# Nanobody variants against an Oxalobacteraceae cupin domain protein

Target, an (S)-ureidoglycine aminohydrolase cupin domain-containing protein: MTTATIISYAEIQPDISVRQPDPEMRVKGAPQRTTRSYFVDPSFGLSSGIWSAETGAYKISMAASKHEFFHILTGKVEISCDSTGAVKSFGPGDTGIIPPGFKGMFEILENASKFYVVTDRNI

Starting nanobody (VHH): EVQLVESGGGLVQPGRSLTLSCAASGFTVRTAPMGWYRQAPGKQRELVAAIQGSRTGYADSVKGRFTISRDNAKNSIYLQMNSLRPEDTALYYCAARLDIHDYDPYWGQGTQVTVSS

Folding the sequences together gives this model.
């Protein structure tokens, strides 16, 4: 596309993928995660869509090049920081950033969905 | 379950071409974020080219010379490398990330490309 145009997610079909956490990262259960990818721009390392997951918990570790913006649509999640022990809870309408280098745990307390934007100049 | 197997590396002279292949199993390449990385001795691994769906992206150093592509029927991605230079010498890796929360991409073992006269 040579002319920039506005993209409405409501007017397009996402690419859908489904994936459980790797066994070595699991902490509670094996929650199935569904990514509905609505927008990608590999040149800027940008992706955006709707992510959802069943209840469970797994470790996360953000690469130094990666940011995740999220906005909770449904359900309830908790994100725990390994280095500080801090725990933050997010429910519908709550917004957050998982910053580069973050190490911790992502727990889905109620089947959840979130709008996300991820930037990562590596894939 | 998830495997990435690279092939196609070798020793070539400057100015020549190579095609790298990456056969994937355990997931479909149709929609997965995938890419090629390279690591030269003493350097950090760097992104060379990325593909997801119909969109592609390239490092500045390879634009116009390298092309990433996907064959859904063979569940594979490729890197066509034209006009090779000695500075392209590196171990080339195929990578895939299957979820936004996965820490590391899945990596292949790598295939060596050596460009020298």
């Amino acid at each position: 596309m040579t002319t920039a145009t506005i993209i409405s997610y409501a007017e397009i079909q996402p690419d859908i993928s489904v994936r459980q956490p790797d066994p070595e990262m699991r902490v509670k259960g094996a929650p199935q995660r569904t990514t509905r990818s609505y927008f990608v721009d590999p040149s800027f390392g940008l992706s955006s869509g709707i992510w959802s997951a069943e209840t469970g918990a797994y470790k996360i570790s953000m690469a130094a090049s990666k940011h995740e913006f999220f906005h909770i649509l449904t359900g309830k999640v908790e994100i725990s920081c390994d280095s500080t022990g801090a725990v933050k809870s997010f429910g519908p309408g709550d917004t957050g950033i998982i910053p580069p280098g973050f190490k911790g745990m992502f727990e889905i307390l109620e089947n959840a969905s979130k709008f996300y934007v991820v930037t990562d100049r590596n894939i | 379950e998830v495997q990435l197997v690279e092939s196609g590396g070798g020793l070539v002279q400057p100015g020549r071409s190579l095609t790298l292949s990456c056969a994937a199993s355990g997931f479909t390449v149709r929609t997965a974020p995938m890419g090629w990385y390279r690591q030269a001795p003493g350097k950090q691994r760097e992104l060379v080219a990325a593909i997801q769906g119909s969109r592609t992206g390239y490092a500045d150093s390879v634009k116009g010379r390298f092309t990433i592509s996907r064959d859904n029927a063979k569940n594979s991605i490729y890197l066509q490398m034209n006009s090779l230079r000695p500075e392209d010498t590196a171990l080339y890796y195929c990578a895939a990330r299957l979820d936004i929360h996965d820490y590391d991409p899945y990596w292949g073992q790598g295939t060596q490309v050596t460009v020298s006269s």

Numbering is sequential along each chain, with no antibody scheme. Target residues are labelled as such, and all others belong to the nanobody.

In the starting model, CDR3 sat against a hydrophobic patch (target W51, Y116 and V118) among charged side chains (target R19, R33, K66, E68, K114 and D120). CDR2 met target V40 and P42, while the framework touched the target's terminal I123.

All structures and outcomes below came from computational prediction, and none was measured. Each step was compared with the baseline, meaning the best design up to that point.

## 1. Q52→I and L98→D

The Q52→I, L98→D mutant was classified as strongly affinity-reducing in the prediction and was dropped. Q52 in CDR2 had rested on target V40, and L98 in CDR3 on target R19. An aspartate might seem a natural partner for arginine, but the variant could not be placed reliably, so there were no new contacts to interpret.

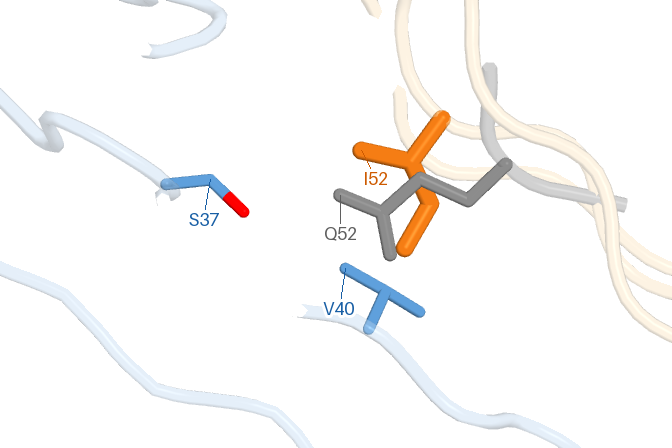
Q52→I, with the old side chain in gray, the new one in orange, and target S37 and V40 in blue. Only one of the repeated predictions is pictured each time, with dashes for its possible hydrogen bonds; the text goes by what most predictions agree on, which may be fewer bonds.

## 2. D102→T and Y103→K

In terms of predicted binding, D102→T with Y103→K was neither a gain nor a loss, so the baseline stood. In CDR3, T102 gave up a salt bridge to target R33 and made a backbone hydrogen bond to target K66. Where Y103 had touched target S61, K103 lay along target S61 to A63 and added a backbone hydrogen bond. These changes may have cancelled out.

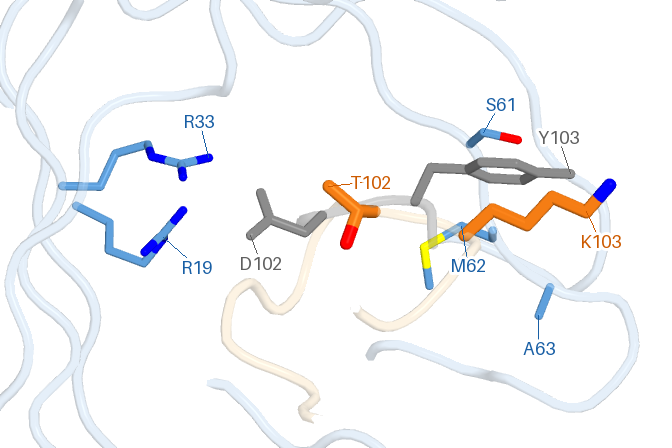
D102→T and Y103→K with target R19, R33, S61, M62 and A63.

## 3. P33→A

With P33→A, the modelled grip on the target tightened, and the mutation was kept. This CDR1 proline had no stable contact, and alanine only grazed target I123, so contacts did not explain the gain. Removing the rigid ring may have let the loop settle better.

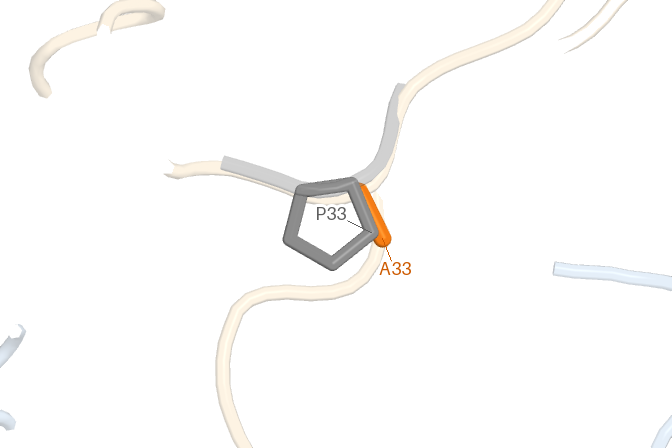
P33→A, with no target residue close enough to draw.

## 4. S54→R and P105→I

S54→R with P105→I appeared to boost predicted binding, and both joined the baseline. Position 54 in CDR2 had no lasting contact before or after. In CDR3, I105 packed against target I123, which proline had only brushed. Framework L47 joined it there, and Y37 gained a hydrogen bond to target N122. Better burial of the target's tail was a plausible cause, though neither mutation was tested alone.

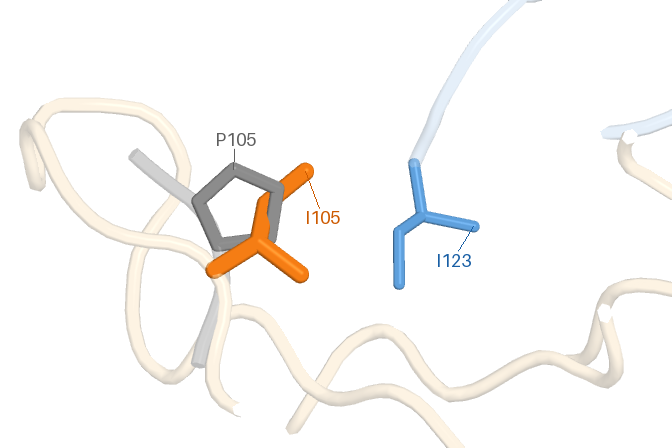
P105→I beside target I123.

## 5. D99→S

Binding was computed for D99→S, which hurt it, so aspartate stayed. D99 in CDR3 had hydrogen-bonded to target T35, whereas serine hardly reached target T35 or R19, probably because it is shorter and uncharged. R55 also lost its hydrogen bond to the backbone of target V40.

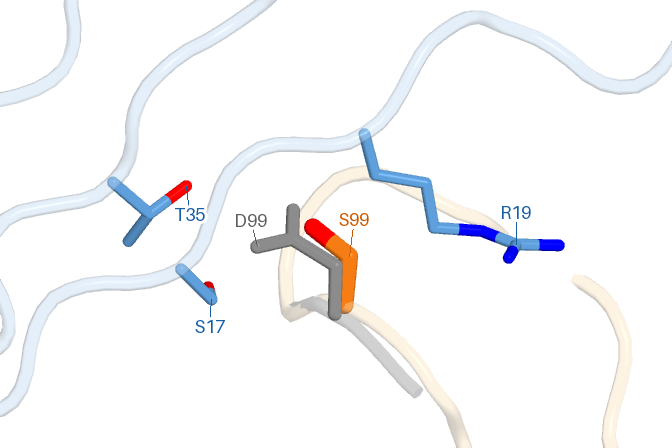
D99→S with target S17, R19 and T35.

## 6. D102→W and I105→F

With D102→W and I105→F, the design ranked far below the baseline as a predicted binder and was discarded. D102 had formed salt bridges with target R19 and R33. Tryptophan instead lay against target M25 and K59 to S61, and the pose shifted. F105 kept only a light touch on target I123. The aromatic bulk apparently could not replace the lost charge pairing and tail packing.

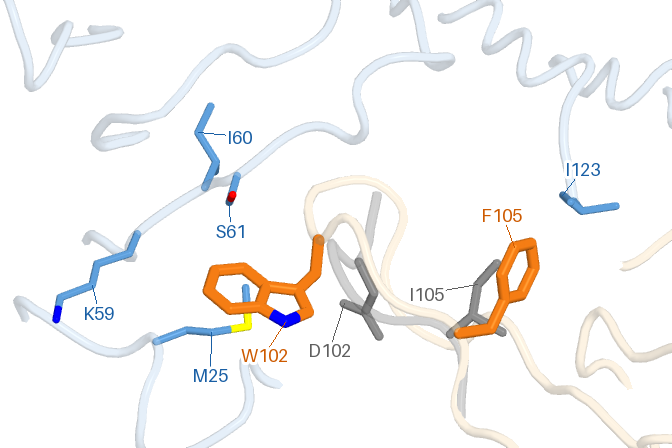
D102→W and I105→F with target M25, K59, I60, S61 and I123, the old binder overlaid on the new pose.

## 7. I100→V and Y103→D

The I100→V, Y103→D mutant was predicted to be affinity-enhancing and became the baseline. V100 lost contact with target S47 but kept the packing against target Y116 and V118 and the backbone hydrogen bond to target K66. Position 103 left target M25 and gained a hydrogen bond to the backbone of target S61. That bond, an easier fit for valine, or both may have outweighed H101's lost hydrogen bonds to target R33 and K114.

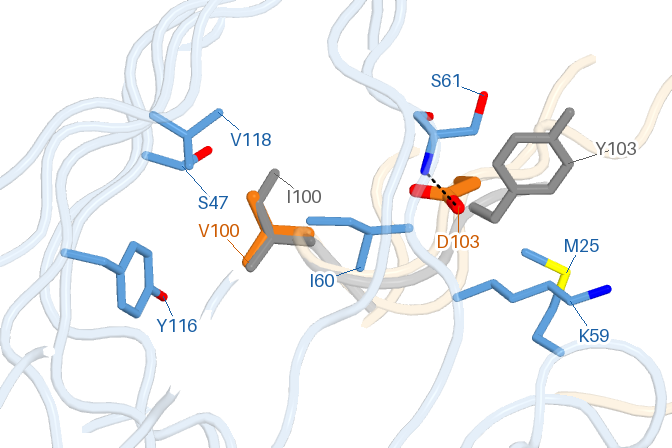
I100→V and Y103→D with target M25, S47, S61, Y116 and V118.

## 8. T31→Y and V100→I

For predicted binding, T31→Y with V100→I was a large step backward, and neither was kept. T31 in CDR1 had skimmed target I16, while tyrosine covered target I16 and S17. The restored isoleucine added contact with target W51, but I105 came off target I123. Extra bulk at either site may have unseated the binder elsewhere.

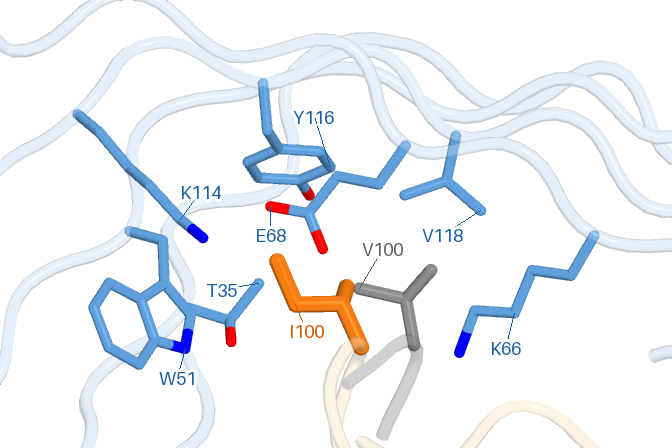
V100→I among target W51, K66, Y116 and V118.

## 9. A95→N and V100→E

The modelled grip of the A95→N, V100→E variant loosened sharply, leaving the baseline in place. Position 95, at the base of CDR3, lost its faint contact with target I123. E100 hydrogen-bonded to target S37 and Y116 but lacked valine's contacts with target K66 and V118, and R97 let go of target I123. Burying a charge in a hydrophobic patch may have contributed.

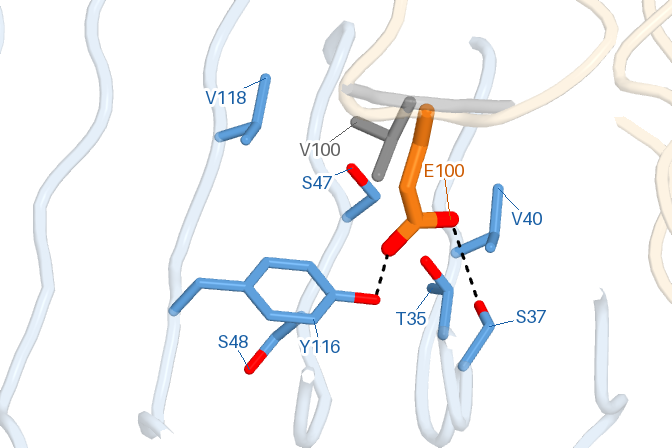
V100→E among target T35, S37, S47, Y116 and V118.

## 10. A33→Y and G53→W

In the prediction, A33→Y with G53→W appeared to compromise binding, so both were dropped. Each turned a marginal contact into packing: Y33 on target I123, and W53 in CDR2 on target D15 and I16. However, R55 lost its contact with target F39 and its hydrogen bond to target V40, suggesting that the rings displaced CDR2.

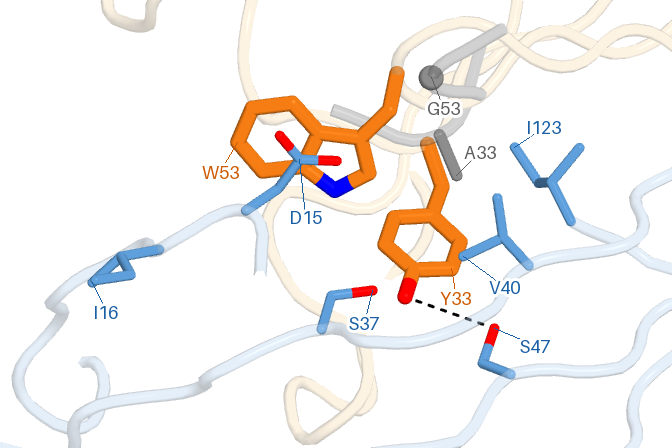
A33→Y and G53→W with target D15, I16, V40 and I123.

## 11. T56→N and V100→L

Binding was modelled for T56→N with V100→L, which hurt it badly, and the baseline stayed. Position 56 in CDR2 remained at the fringe, near target P42. Leucine kept valine's contacts and also reached target W51 and E68, while neighbouring H101 stopped packing against target K114. Crowding at position 100 would fit both this result and step 8, although each included a second mutation.

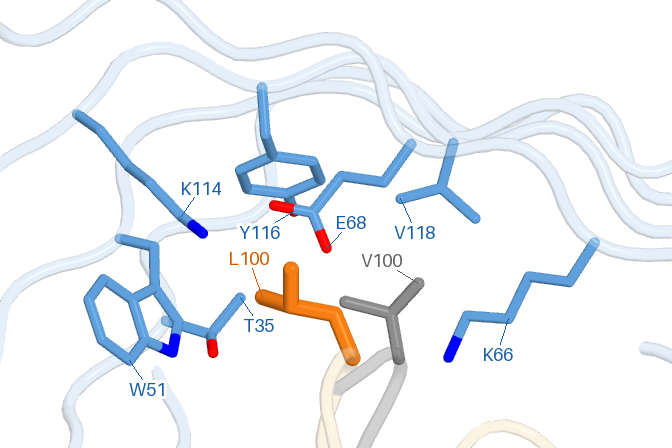
V100→L among target W51, E68, K114, Y116 and V118.

## 12. T56→M

With T56→M, the design ranked alongside the baseline in predicted binding, and threonine was retained. Both side chains merely brushed target P42 and S43, so methionine presumably found little surface to bury.

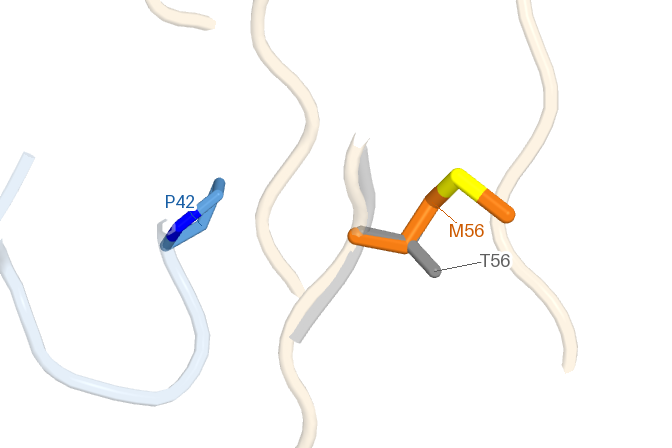
T56→M beside target P42.

## 13. R55→Y and D104→T

The R55→Y, D104→T mutant was computed to be affinity-enhancing and was carried forward. Y55 lay across target F39, V40 and P42, hydrogen-bonding to the backbone of target Y38 where arginine had used that of target V40. Nearby, R54 now engaged target Q13 and D15, and Y58 made a backbone hydrogen bond to target S43. In CDR3, T104 removed a negative charge close to target D22 and E24. Better CDR2 seating and reduced repulsion could both have helped.

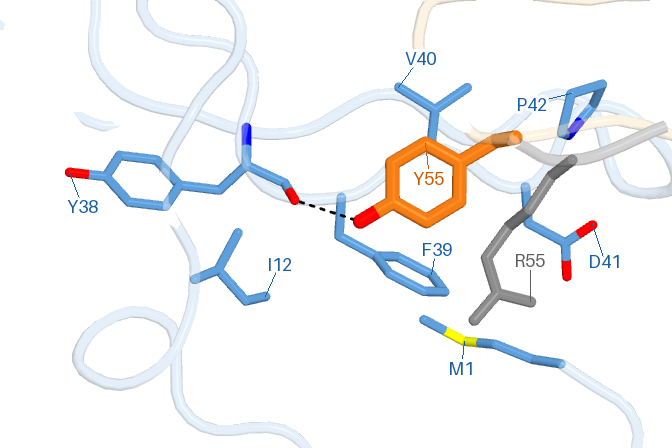
R55→Y with target Y38, F39, V40, D41 and P42.

## 14. R30→L

In terms of computed binding, R30→L was neither better nor worse, and it was not adopted. R30 in CDR1 had scarcely touched target I16, and leucine made no consistent contact. The salt bridge from R54 to target D15 and a hydrogen bond from D99 to target S17 disappeared at no evident cost.

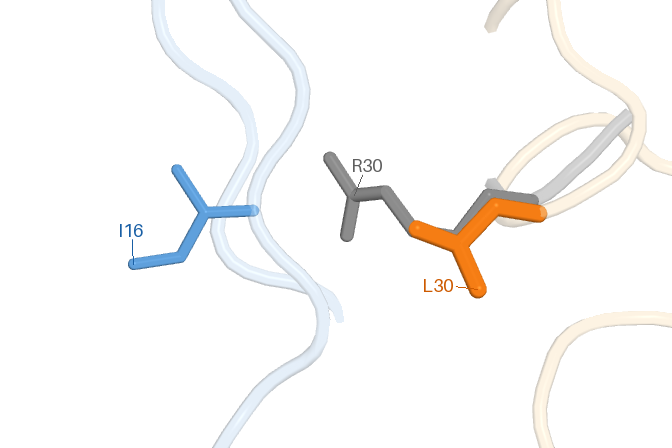
R30→L near target I16.

## 15. A33→G and L98→F

The predicted grip of the A33→G, L98→F variant loosened greatly, and it was set aside. Position 33 still grazed target I123, and position 98 still rested on target R19. The losses lay elsewhere: hydrogen bonds from Y37 to target N122 and from H101 to target E68, plus L47's packing on target I123. Glycine's flexibility or phenylalanine's bulk may have disturbed the fit indirectly.

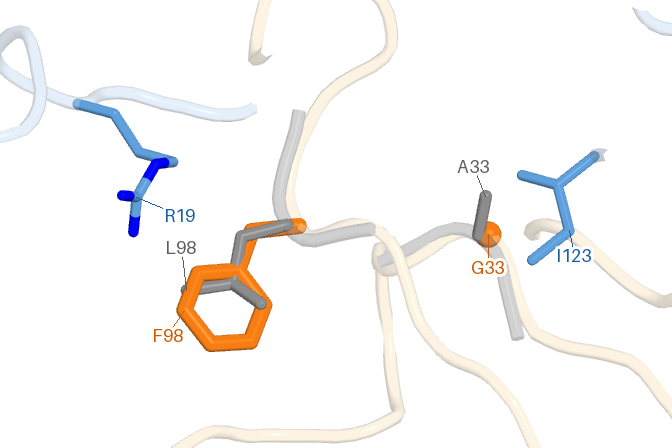
A33→G and L98→F with target R19 and I123.

## 16. D102→Q

D102→Q appeared to weaken predicted binding, so aspartate remained. The salt bridges to target R19 and R33 gave way to glancing contacts. Although the mutation also removed a like charge near target D22, attraction to the arginines apparently mattered more. In step 2, Y103→K or the new backbone bonds may have masked a similar cost.

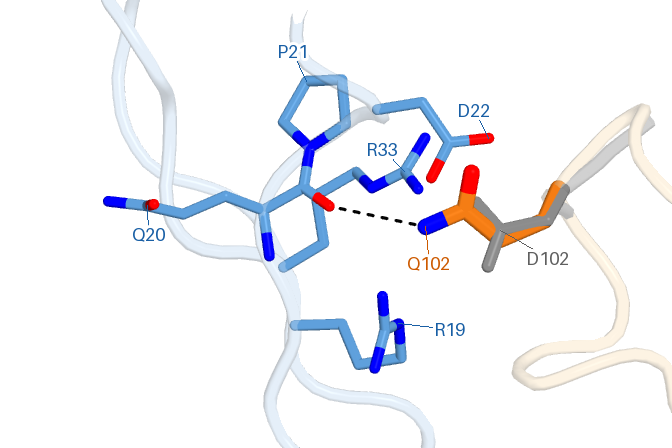
D102→Q with target R19, D22 and R33.

## 17. R54→G and R97→K

Binding was computed for R54→G with R97→K, which hurt it, and neither was kept. In CDR3, K97 reproduced arginine's salt bridge to target D120 and its contacts with target I123. G54 lost the hydrogen bond to the backbone of target Q13 and the salt bridge to target D15. That pointed toward position 54, but the bridge had seemed dispensable in step 14, and a cost from lysine could not be excluded.

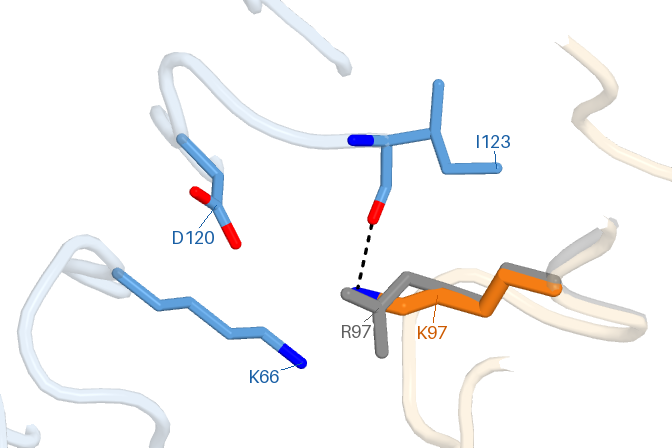
R97→K with target K66, D120 and I123.

## The best design and what the predictions favored

The step 13 design was the best overall and ranked far above the start in predicted binding. It carried P33→A, S54→R, R55→Y, I100→V, Y103→D, D104→T and P105→I.

Final sequence: EVQLVESGGGLVQPGRSLTLSCAASGFTVRTAAMGWYRQAPGKQRELVAAIQGRYTGYADSVKGRFTISRDNAKNSIYLQMNSLRPEDTALYYCAARLDVHDDTIYWGQGTQVTVSS

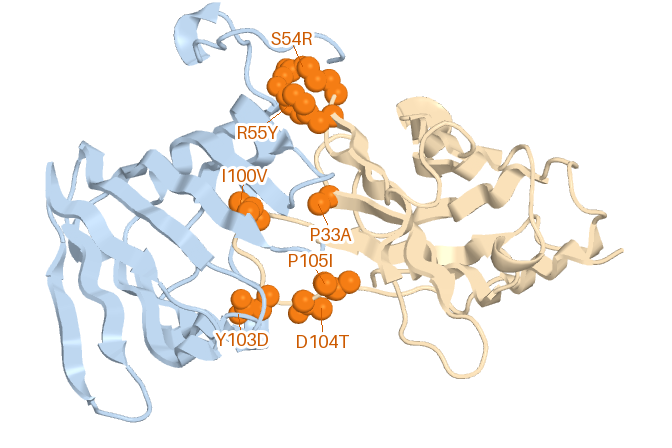
The final complex, with the target in pale blue, the binder in pale orange and side chains that differ from the start as orange spheres.

CDR3 carried most of the modelled interface. The predictions favored a compact valine at 100 against target Y116 and V118, next to H101, which was never varied and hydrogen-bonded to target E68 and K114. Around these, they favored aspartates at 99 for target T35 and at 102 for target R19 and R33, each supported by a single mutation. The preference for V100, like those for L98 and D103, rested on paired changes.

On the flanks, the favored designs held the target's tail with aliphatic I105 and L47, hydrogen bonds from Y37, and a positive charge at 97 facing target D120. The best also had tyrosine at 55 over target F39 to P42, arginine at 54, alanine at 33 and a neutral residue at 104 near target D22 and E24.

The predictions argued against removing the aspartates at 99 or 102 and, less directly, against a larger or charged side chain at 100. Variants with aromatics at 31, 33, 53, 98, 102 or 105 all ranked lower, even where they added contacts, while the single changes at peripheral positions 30 and 56 gained nothing.